User: The target is a cytoplasmic protein from Bacillus, possibly a single domain of it, and the binder is a 64-residue minibinder.

Target: MSKRQYNFSIDEPIFKLFKEKCPARLQNKMIQKAIPNLLEQKEIDFWKFRREVRKPLSCPFRLDIENSNTLDRLVEKYAVKGNKLNRSVIMEYVLYQIATGEIEQRESKIKTYYIEEYVHEEIQKYLVGEHLNHAIETFVLEYYEKIQSETSSLKSPQKKHQLSTYFDVRVSNKLKDIANDHVPKLSETMVFRDMTRQFVIHLQEKKIAEIKKEIQHQILILQDLGEDPKAFLKKLIDEEGL

Starting binder: SREAIKREYQKMSDEELVDLFARFWDQVEALESSPDRGSSPTTRATVFTLQLMNIILEVLKEQA

Predicted complex (target, then binder):
Amino acid sequence: MSKRQYNFSIDEPIFKLFKEKCPARLQNKMIQKAIPNLLEQKEIDFWKFRREVRKPLSCPFRLDIENSNTLDRLVEKYAVKGNKLNRSVIMEYVLYQIATGEIEQRESKIKTYYIEEYVHEEIQKYLVGEHLNHAIETFVLEYYEKIQSETSSLKSPQKKHQLSTYFDVRVSNKLKDIANDHVPKLSETMVFRDMTRQFVIHLQEKKIAEIKKEIQHQILILQDLGEDPKAFLKKLIDEEGL
Amino acid sequence: SREAIKREYQKMSDEELVDLFARFWDQVEALESSPDRGSSPTTRATVFTLQLMNIILEVLKEQA
């Protein structure tokens, strides 16, 4: 992902509240997640939180180019004659929502886990365009339910990779609950190893589904072109459920 | 090399490309029905075969 630094004119009380209420390590992650979600909303009052008399500061933030482009799209979508909407108005709105909890902040702590080196290599092959900690958080909180590996196979591996990064505290809490409820009792990192084995399968299935969806889309385009060899591909989709 | 594969497919007729696509489809079905489904080698073969199928569709689209 290509990131650049952008400066925004932010009212000082809002900037200070954001810095106070949002831990520094979450600040960029929360901003980057909030921006695309604004496209999903039907109507937004970006001036909801603006004071009559502002004290603007020039505040730098690093954004993916795609999120910077999304800010421009939001300006284009919501700008009307006379409302003077710009990227800074949108960013100020986002910062206030994060600071006040209208966008839920999730507490994160540094955790250290040890996984098998081959699992790490598989994750690297299939995890594209997403931060590892975010992807694991989503998988653990939405999909991971129980140990599936043999307990003896979860012992400390000969070749291991150390993962030390921030995770939503709910990840560790869930893994600890599973570890403590298991007979015999497991360590949290043993549960994490089982979890990452299942996460690899989840990533593989997601990749396969994405490619199959692209294939289906391309076949539909070809059907519109009306070529005789392409009629076979339509029959194949209809009969095989591609 | 993706580009090298694409150049080879560009030399093929639409009928040959559709036949090759159907063979790759059958291969994906076989891999996904295998007891080894989900293993690293099987998954890599599945992803690669699906990627080849996408290249065939790209060539067919460009020749239309």
């Amino acid at each position: 992902m290509s990131k650049r630094q952008y400066n925004f004119s932010i009212d000082e009380p809002i900037f200070k509240l954001f810095k106070e209420k949002c831990p520094a390590r979450l600040q960029n992650k929360m901003i980057q997640k909030a921006i695309p979600n604004l496209l999903e909303q039907k109507e937004i009052d970006f001036w909801k939180f603006r004071r009559e008399v502002r004290k603007p500061l020039s505040c730098p933030f690093r954004l993916d180019i795609e999120n910077s482009n999304t800010l421009d799209r939001l300006v284009e979508k919501y700008a009307v004659k006379g409302n003077k909407l710009n990227r800074s108005v949108i960013m100020e709105y986002v910062l206030y929502q994060i600071a006040t909890g209208e966008i839920e902040q999730r507490e994160s702590k540094i955790k250290t886990y040890y996984i098998e080196e081959y699992v790490h290599e598989e994750i690297q092959k299939y995890l594209v365009g997403e931060h590892l900690n975010h992807a694991i958080e989503t998988f653990v909180l939405e999909y991971y339910e129980k140990i599936q590996s043999e307990t003896s196979s979860l012992k400390s591996p000969q070749k291991k990779h150390q993962l030390s990064t921030y995770f939503d505290v709910r990840v560790s809490n869930k893994l600890k609950d599973i570890a403590n409820d298991h007979v015999p009792k497991l360590s949290e990192t043993m549960v994490f190893r089982d979890m990452t084995r299942q996460f690899v399968i989840h990533l593989q299935e997601k990749k396969i589904a994405e490619i199959k969806k692209e294939i289906q889309h391309q076949i539909l385009i070809l059907q519109d072109l009306g070529e005789d060899p392409k009629a076979f591909l339509k029959k194949l989709i209809d009969e095989e459920g591609l | 090399s993706r580009e090298a594969i694409k150049r080879e497919y560009q030399k093929m007729s639409d009928e040959e490309l559709v036949d090759l696509f159907a063979r790759f489809w059958d291969q994906v079905e076989a891999l996904e029905s295998s007891p080894d489904r989900g293993s690293s080698p099987t998954t890599r073969a599945t992803v690669f075969t699906l990627q080849l199928m996408n290249i065939i569709l790209e060539v067919l689209k460009e020749q239309a």

What is the site like?

Advisor: It centres on a helix and the following loop near the target's C-terminus, where hydrophobic side chains lie among charged and polar ones. The binder meets it mainly with its second and third helices. All structures and binding outcomes here are computed, not measured.

User: The first round mutates the binder from N to R at position 54. Is this variant a stronger binder?

Advisor: No, it is predicted to be weaker. Binder N54, in helix 3, only grazes target E214, I215 and Q218. With arginine, no reliable binding arrangement emerges, and those light contacts don't explain why.

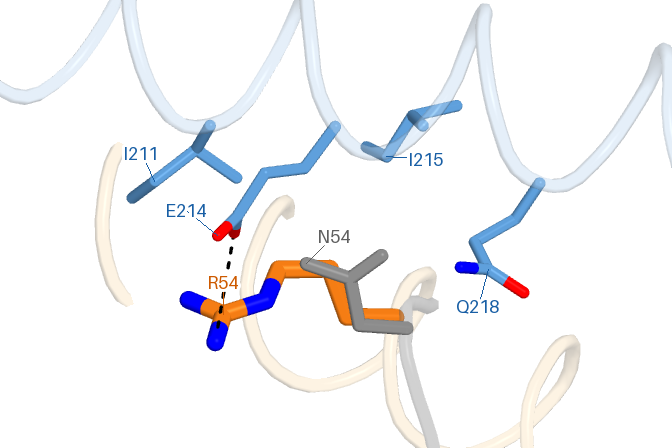
N to R at position 54, with the old side chain gray, the new one orange, and target I211, E214, I215 and Q218 blue. Each close-up shows one of several predicted models, with close polar atoms joined by dashes; the text counts only contacts that most of the models share.

User: Gain, loss or no change from E to H at position 32?

Advisor: A predicted loss. Binder E32, in helix 2, forms a salt bridge with target K212. The variant cannot be placed with confidence, perhaps because a mostly neutral histidine cannot replace that charge pairing.

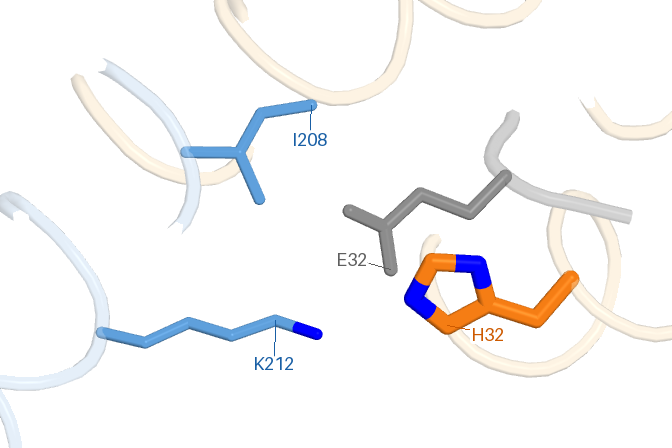
E to H at position 32, beside target I208 and K212.

User: If built, would a variant with F to E at position 21 beat the best design so far?

Advisor: Probably not; it is expected to fall short. Binder F21, in helix 2, nestles against target I215, I219, L233 and L236. Glutamate leaves the pose uncertain, plausibly because burying a charge in that greasy patch is costly.

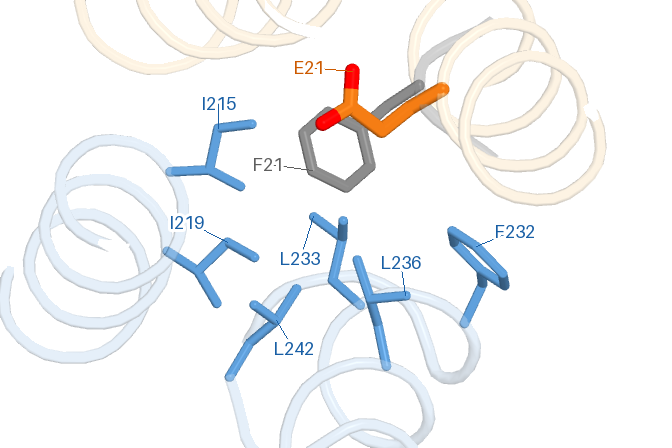
F to E at position 21, among target I215, I219, L233 and L236.

User: Tag T to L at position 43: better, worse or tie.

Advisor: Better, by a large predicted margin, making this the best design so far. Binder T43, in helix 3, touches and hydrogen-bonds to target Q204. Leucine lies against target I201, Q204, E205 and I208, while binder S40 takes up a hydrogen bond to Q204. Longer reach may help, as may removing threonine's branch beside the backbone.

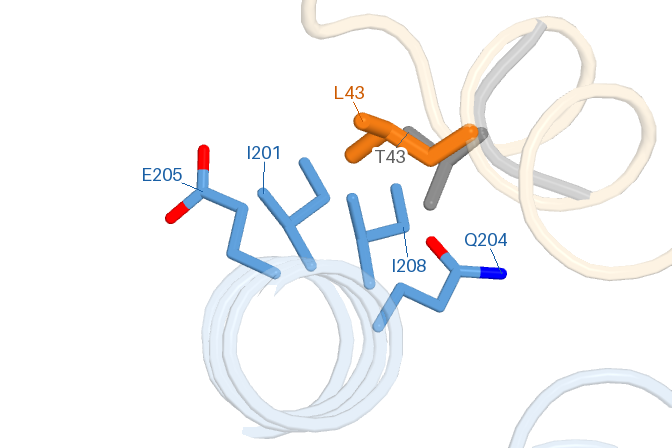
T to L at position 43, near target I201, Q204, E205 and I208, with the old binder overlaid on the new pose.

User: Is L to H at position 57 predicted to give the better binder?

Advisor: No, it is predicted far worse. Binder L57, in helix 3, rests on target I215, Q218 and I219. Histidine yields no dependable pose; a polar ring probably fits this largely hydrophobic surface poorly.

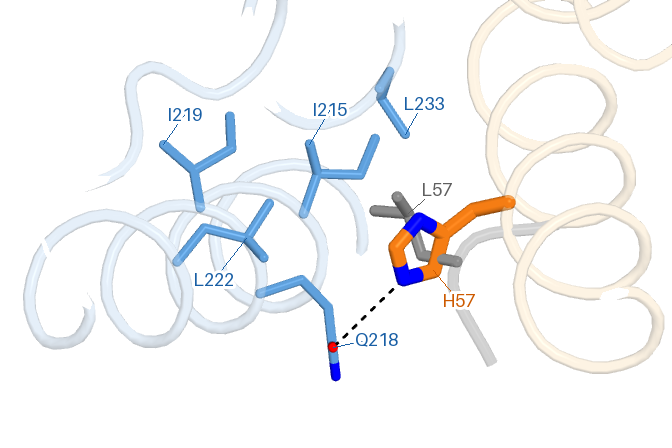
L to H at position 57, facing target I215, Q218 and I219.

User: Do L to Y at position 43 and L to M at position 57 together make a stronger binder?

Advisor: No, the pair is modelled as weaker. Tyrosine trades target I201 and E205 for Y126 and K207, while methionine trades target I215 for L222 and L233. Binder S40 also loses its hydrogen bond. Neither mutation can be blamed alone.

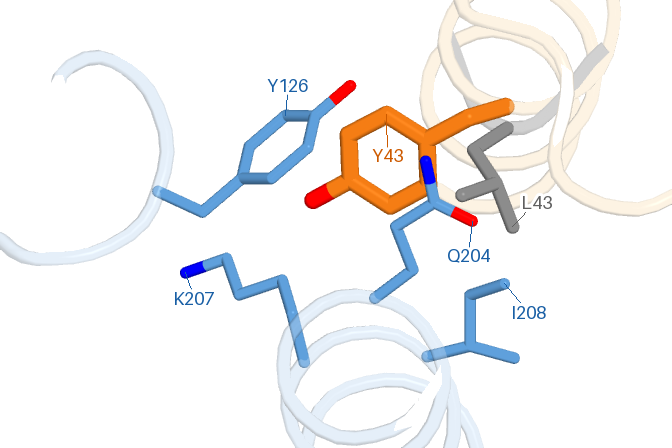
L to Y at position 43, near target Y126, Q204, K207 and I208, with the old binder overlaid on the new pose.

User: Gain, loss or no change from L to F at position 57?

Advisor: A computed loss. Phenylalanine keeps leucine's partners and adds target L222, but binder V18 loses touch with target L233. The bulkier ring may disturb the neighbouring fit.

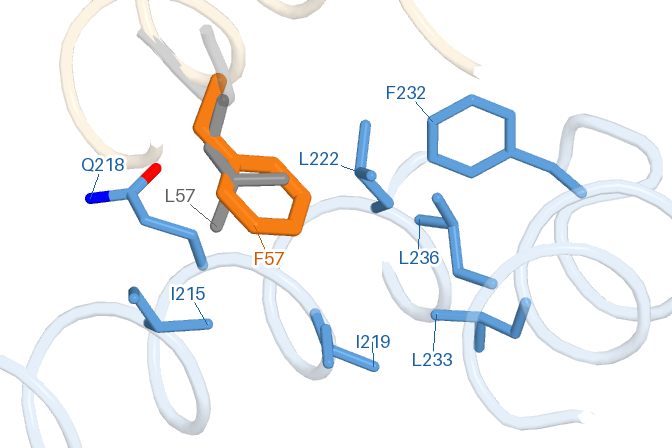
L to F at position 57, among target I215, Q218, I219 and L222.

User: Would E to Y at position 32 plus V to L at position 47 beat the best design so far?

Advisor: Probably not; it is predicted to fall far short. Tyrosine replaces the salt bridge to target K212 with a hydrogen bond and packing. Leucine, in helix 3, retains valine's contacts with target Y126, K207 and I208 and adds I211. The missing charge is a plausible cause, though this round doesn't separate the mutations.

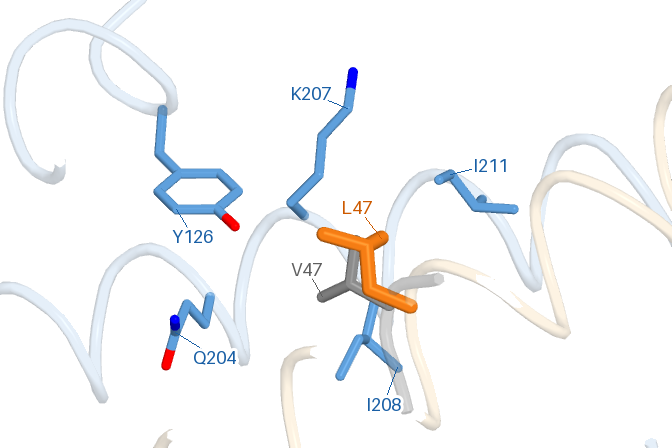
V to L at position 47, beside target Y126, K207, I208 and I211.

User: Better, worse or tie for R to K at position 44?

Advisor: A predicted tie, so arginine stays. From helix 3, both side chains form a salt bridge with target E122 and sit near the like charge of target K125, so the electrostatic balance probably changes little.

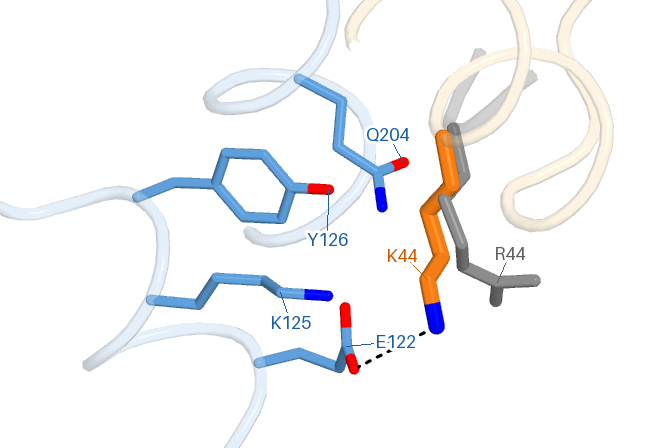
R to K at position 44, near target E122 and K125.

User: Is the variant with S to L at position 40 and L to F at position 43 predicted to be better?

Advisor: No, predicted far worse. Binder L40 touches target E122 but lacks serine's hydrogen bond to target Q204. Phenylalanine, like tyrosine earlier, leaves target I201 and E205 for Y126 and K207. Either change could be responsible.

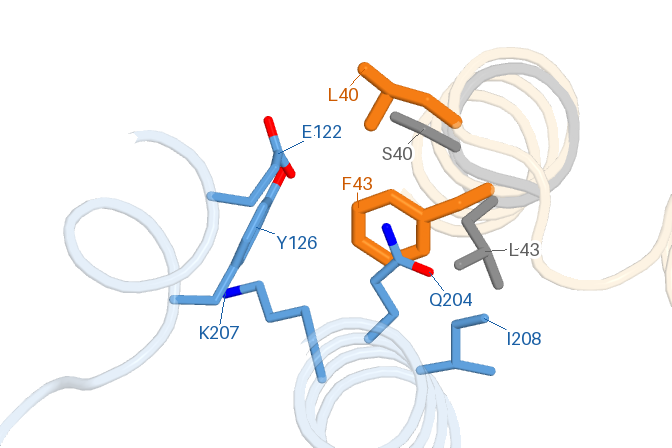
S to L at position 40 and L to F at position 43, near target E122, Y126 and Q204, with the old binder overlaid on the new pose.

User: Does K to I at position 61 make a stronger binder?

Advisor: Yes, it is predicted stronger, and the mutation is carried forward. Binder K61, late in helix 3, only brushes target Q218, I221 and L222. Isoleucine settles against all three, probably covering that mostly nonpolar patch better. Binder F21, A22 and W25 also gain contact with target F232.

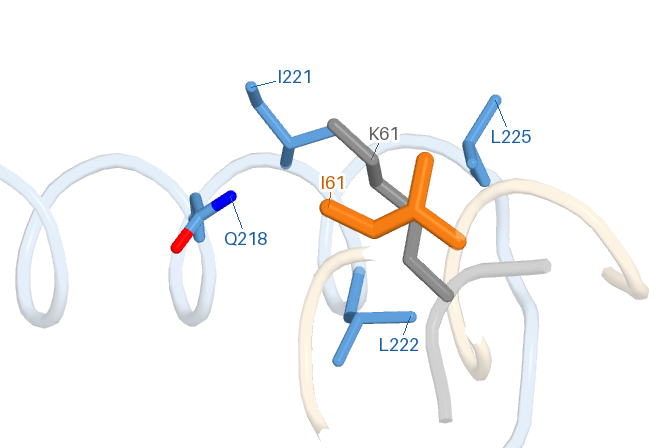
K to I at position 61, facing target Q218, I221 and L222.

User: Gain, loss or no change from L to Q at position 50?

Advisor: A large predicted loss. Binder L50, midway along helix 3, sits among target I208, I211, K212 and I215. Glutamine gives no trustworthy pose, presumably because its polar amide is ill suited to three isoleucines.

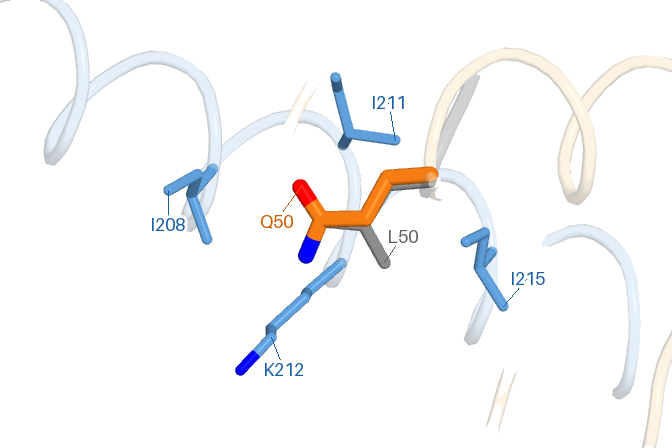
L to Q at position 50, among target I208, I211, K212 and I215, with the variant overlaid on the earlier pose.

User: If built, would V to I at position 47 beat the best design so far?

Advisor: Probably not; they are expected to be even, so valine stays. Isoleucine keeps target Y126, K207 and I208 and also reaches Q204, with no evident benefit.

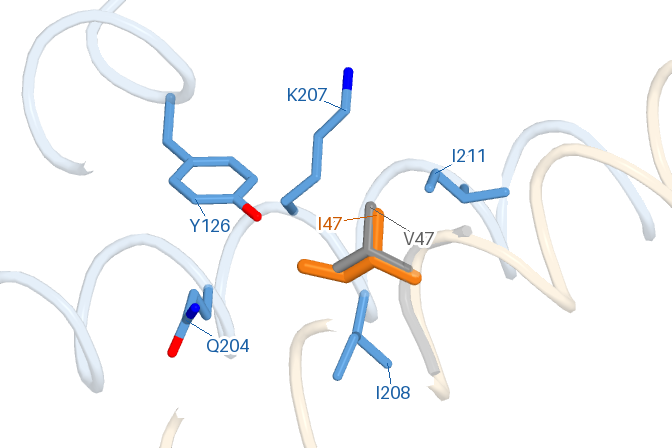
V to I at position 47, beside target Y126, Q204, K207 and I208.

User: Tag L to N at position 43: better, worse or tie.

Advisor: A tie in the predictions, so leucine stays. Asparagine loses target I201 and E205 but still touches Q204 and I208, and its hydrogen bond to Q204 may compensate.

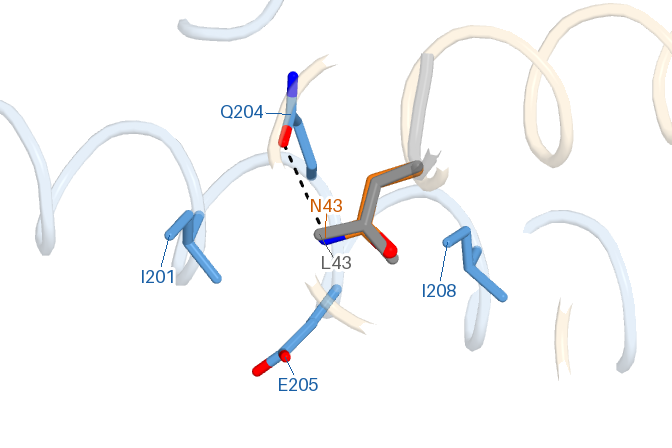
L to N at position 43, near target I201, Q204, E205 and I208.

User: Is L to K at position 43 predicted to give the better binder?

Advisor: No, predicted comparable, and leucine again stays. Lysine gives up target I201 and I208, lies along Q204 and E205, and forms a salt bridge with E205. This position apparently doesn't require a hydrophobic residue.

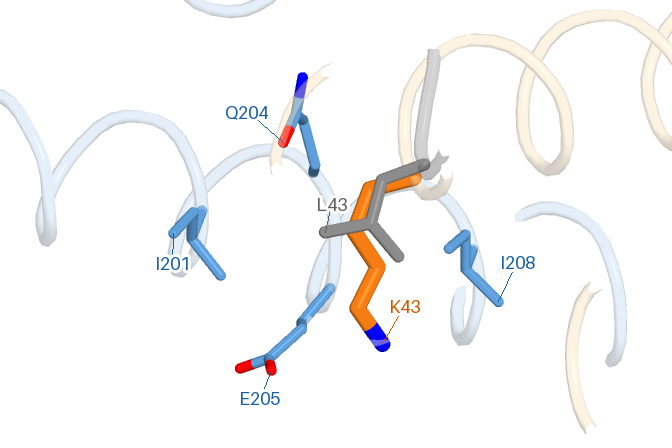
L to K at position 43, near target I201, Q204, E205 and I208.

User: Do D to A at position 26 and R to G at position 44 make a stronger binder?

Advisor: Yes, predicted stronger, and both are kept. Position 26, in helix 2, has no consistent target contact before or after. Glycine only skims target Y126 and Q204, shedding both arginine's salt bridge to target E122 and its closeness to K125. Elsewhere, binder D14 gains a salt bridge with target K230, and binder F21 and W25 reach target I237. Relieved repulsion or a resettled helix 2 might help, but neither mutation is tested alone.

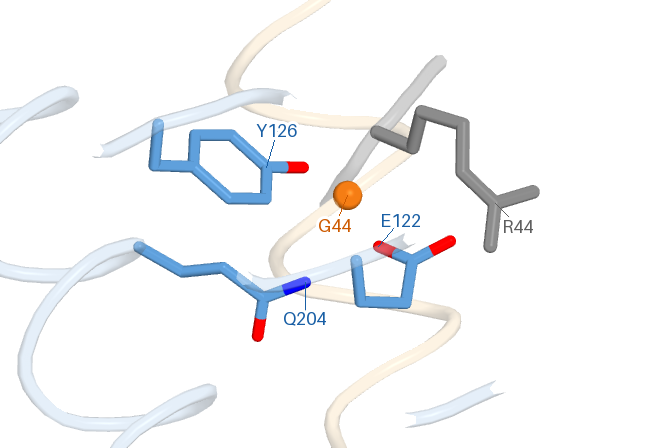
R to G at position 44, near target E122, Y126 and Q204.

User: Which design is best overall?

Advisor: The one combining D to A at position 26, T to L at position 43, R to G at position 44 and K to I at position 61. It is predicted to bind far better than the start, with a confidently modelled interface.

Its sequence: SREAIKREYQKMSDEELVDLFARFWAQVEALESSPDRGSSPTLGATVFTLQLMNIILEVLIEQA

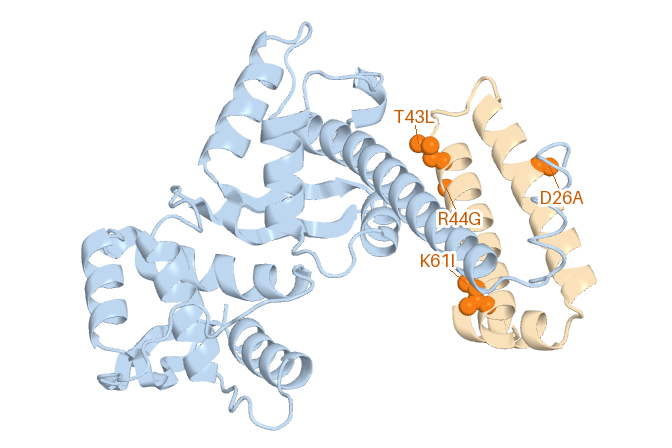
The final complex, with the target pale blue, the binder pale orange and side chains that differ from the start as orange spheres.

User: What does this target want from a binder?

Advisor: The predictions favor a hydrophobic stripe on binder helix 3 facing the target helix from I208 to L222: valine or isoleucine at 47, leucine at 50 and 57, and isoleucine at 61. Binder position 43 does better with leucine than threonine, though asparagine and lysine match leucine.

On helix 2, they favor keeping binder F21 against target L233 and I237, and binder E32 paired with target K212. The best design also retains binder S40's hydrogen bond to target Q204, while binder A26 and G44 are supported only as a pair.

They argue against polar replacements at binder positions 21, 50 and 57, phenylalanine at 57, arginine at 54 and losing the negative charge at 32. Aromatic rings at 43 are suspect too, though they appear only alongside other mutations.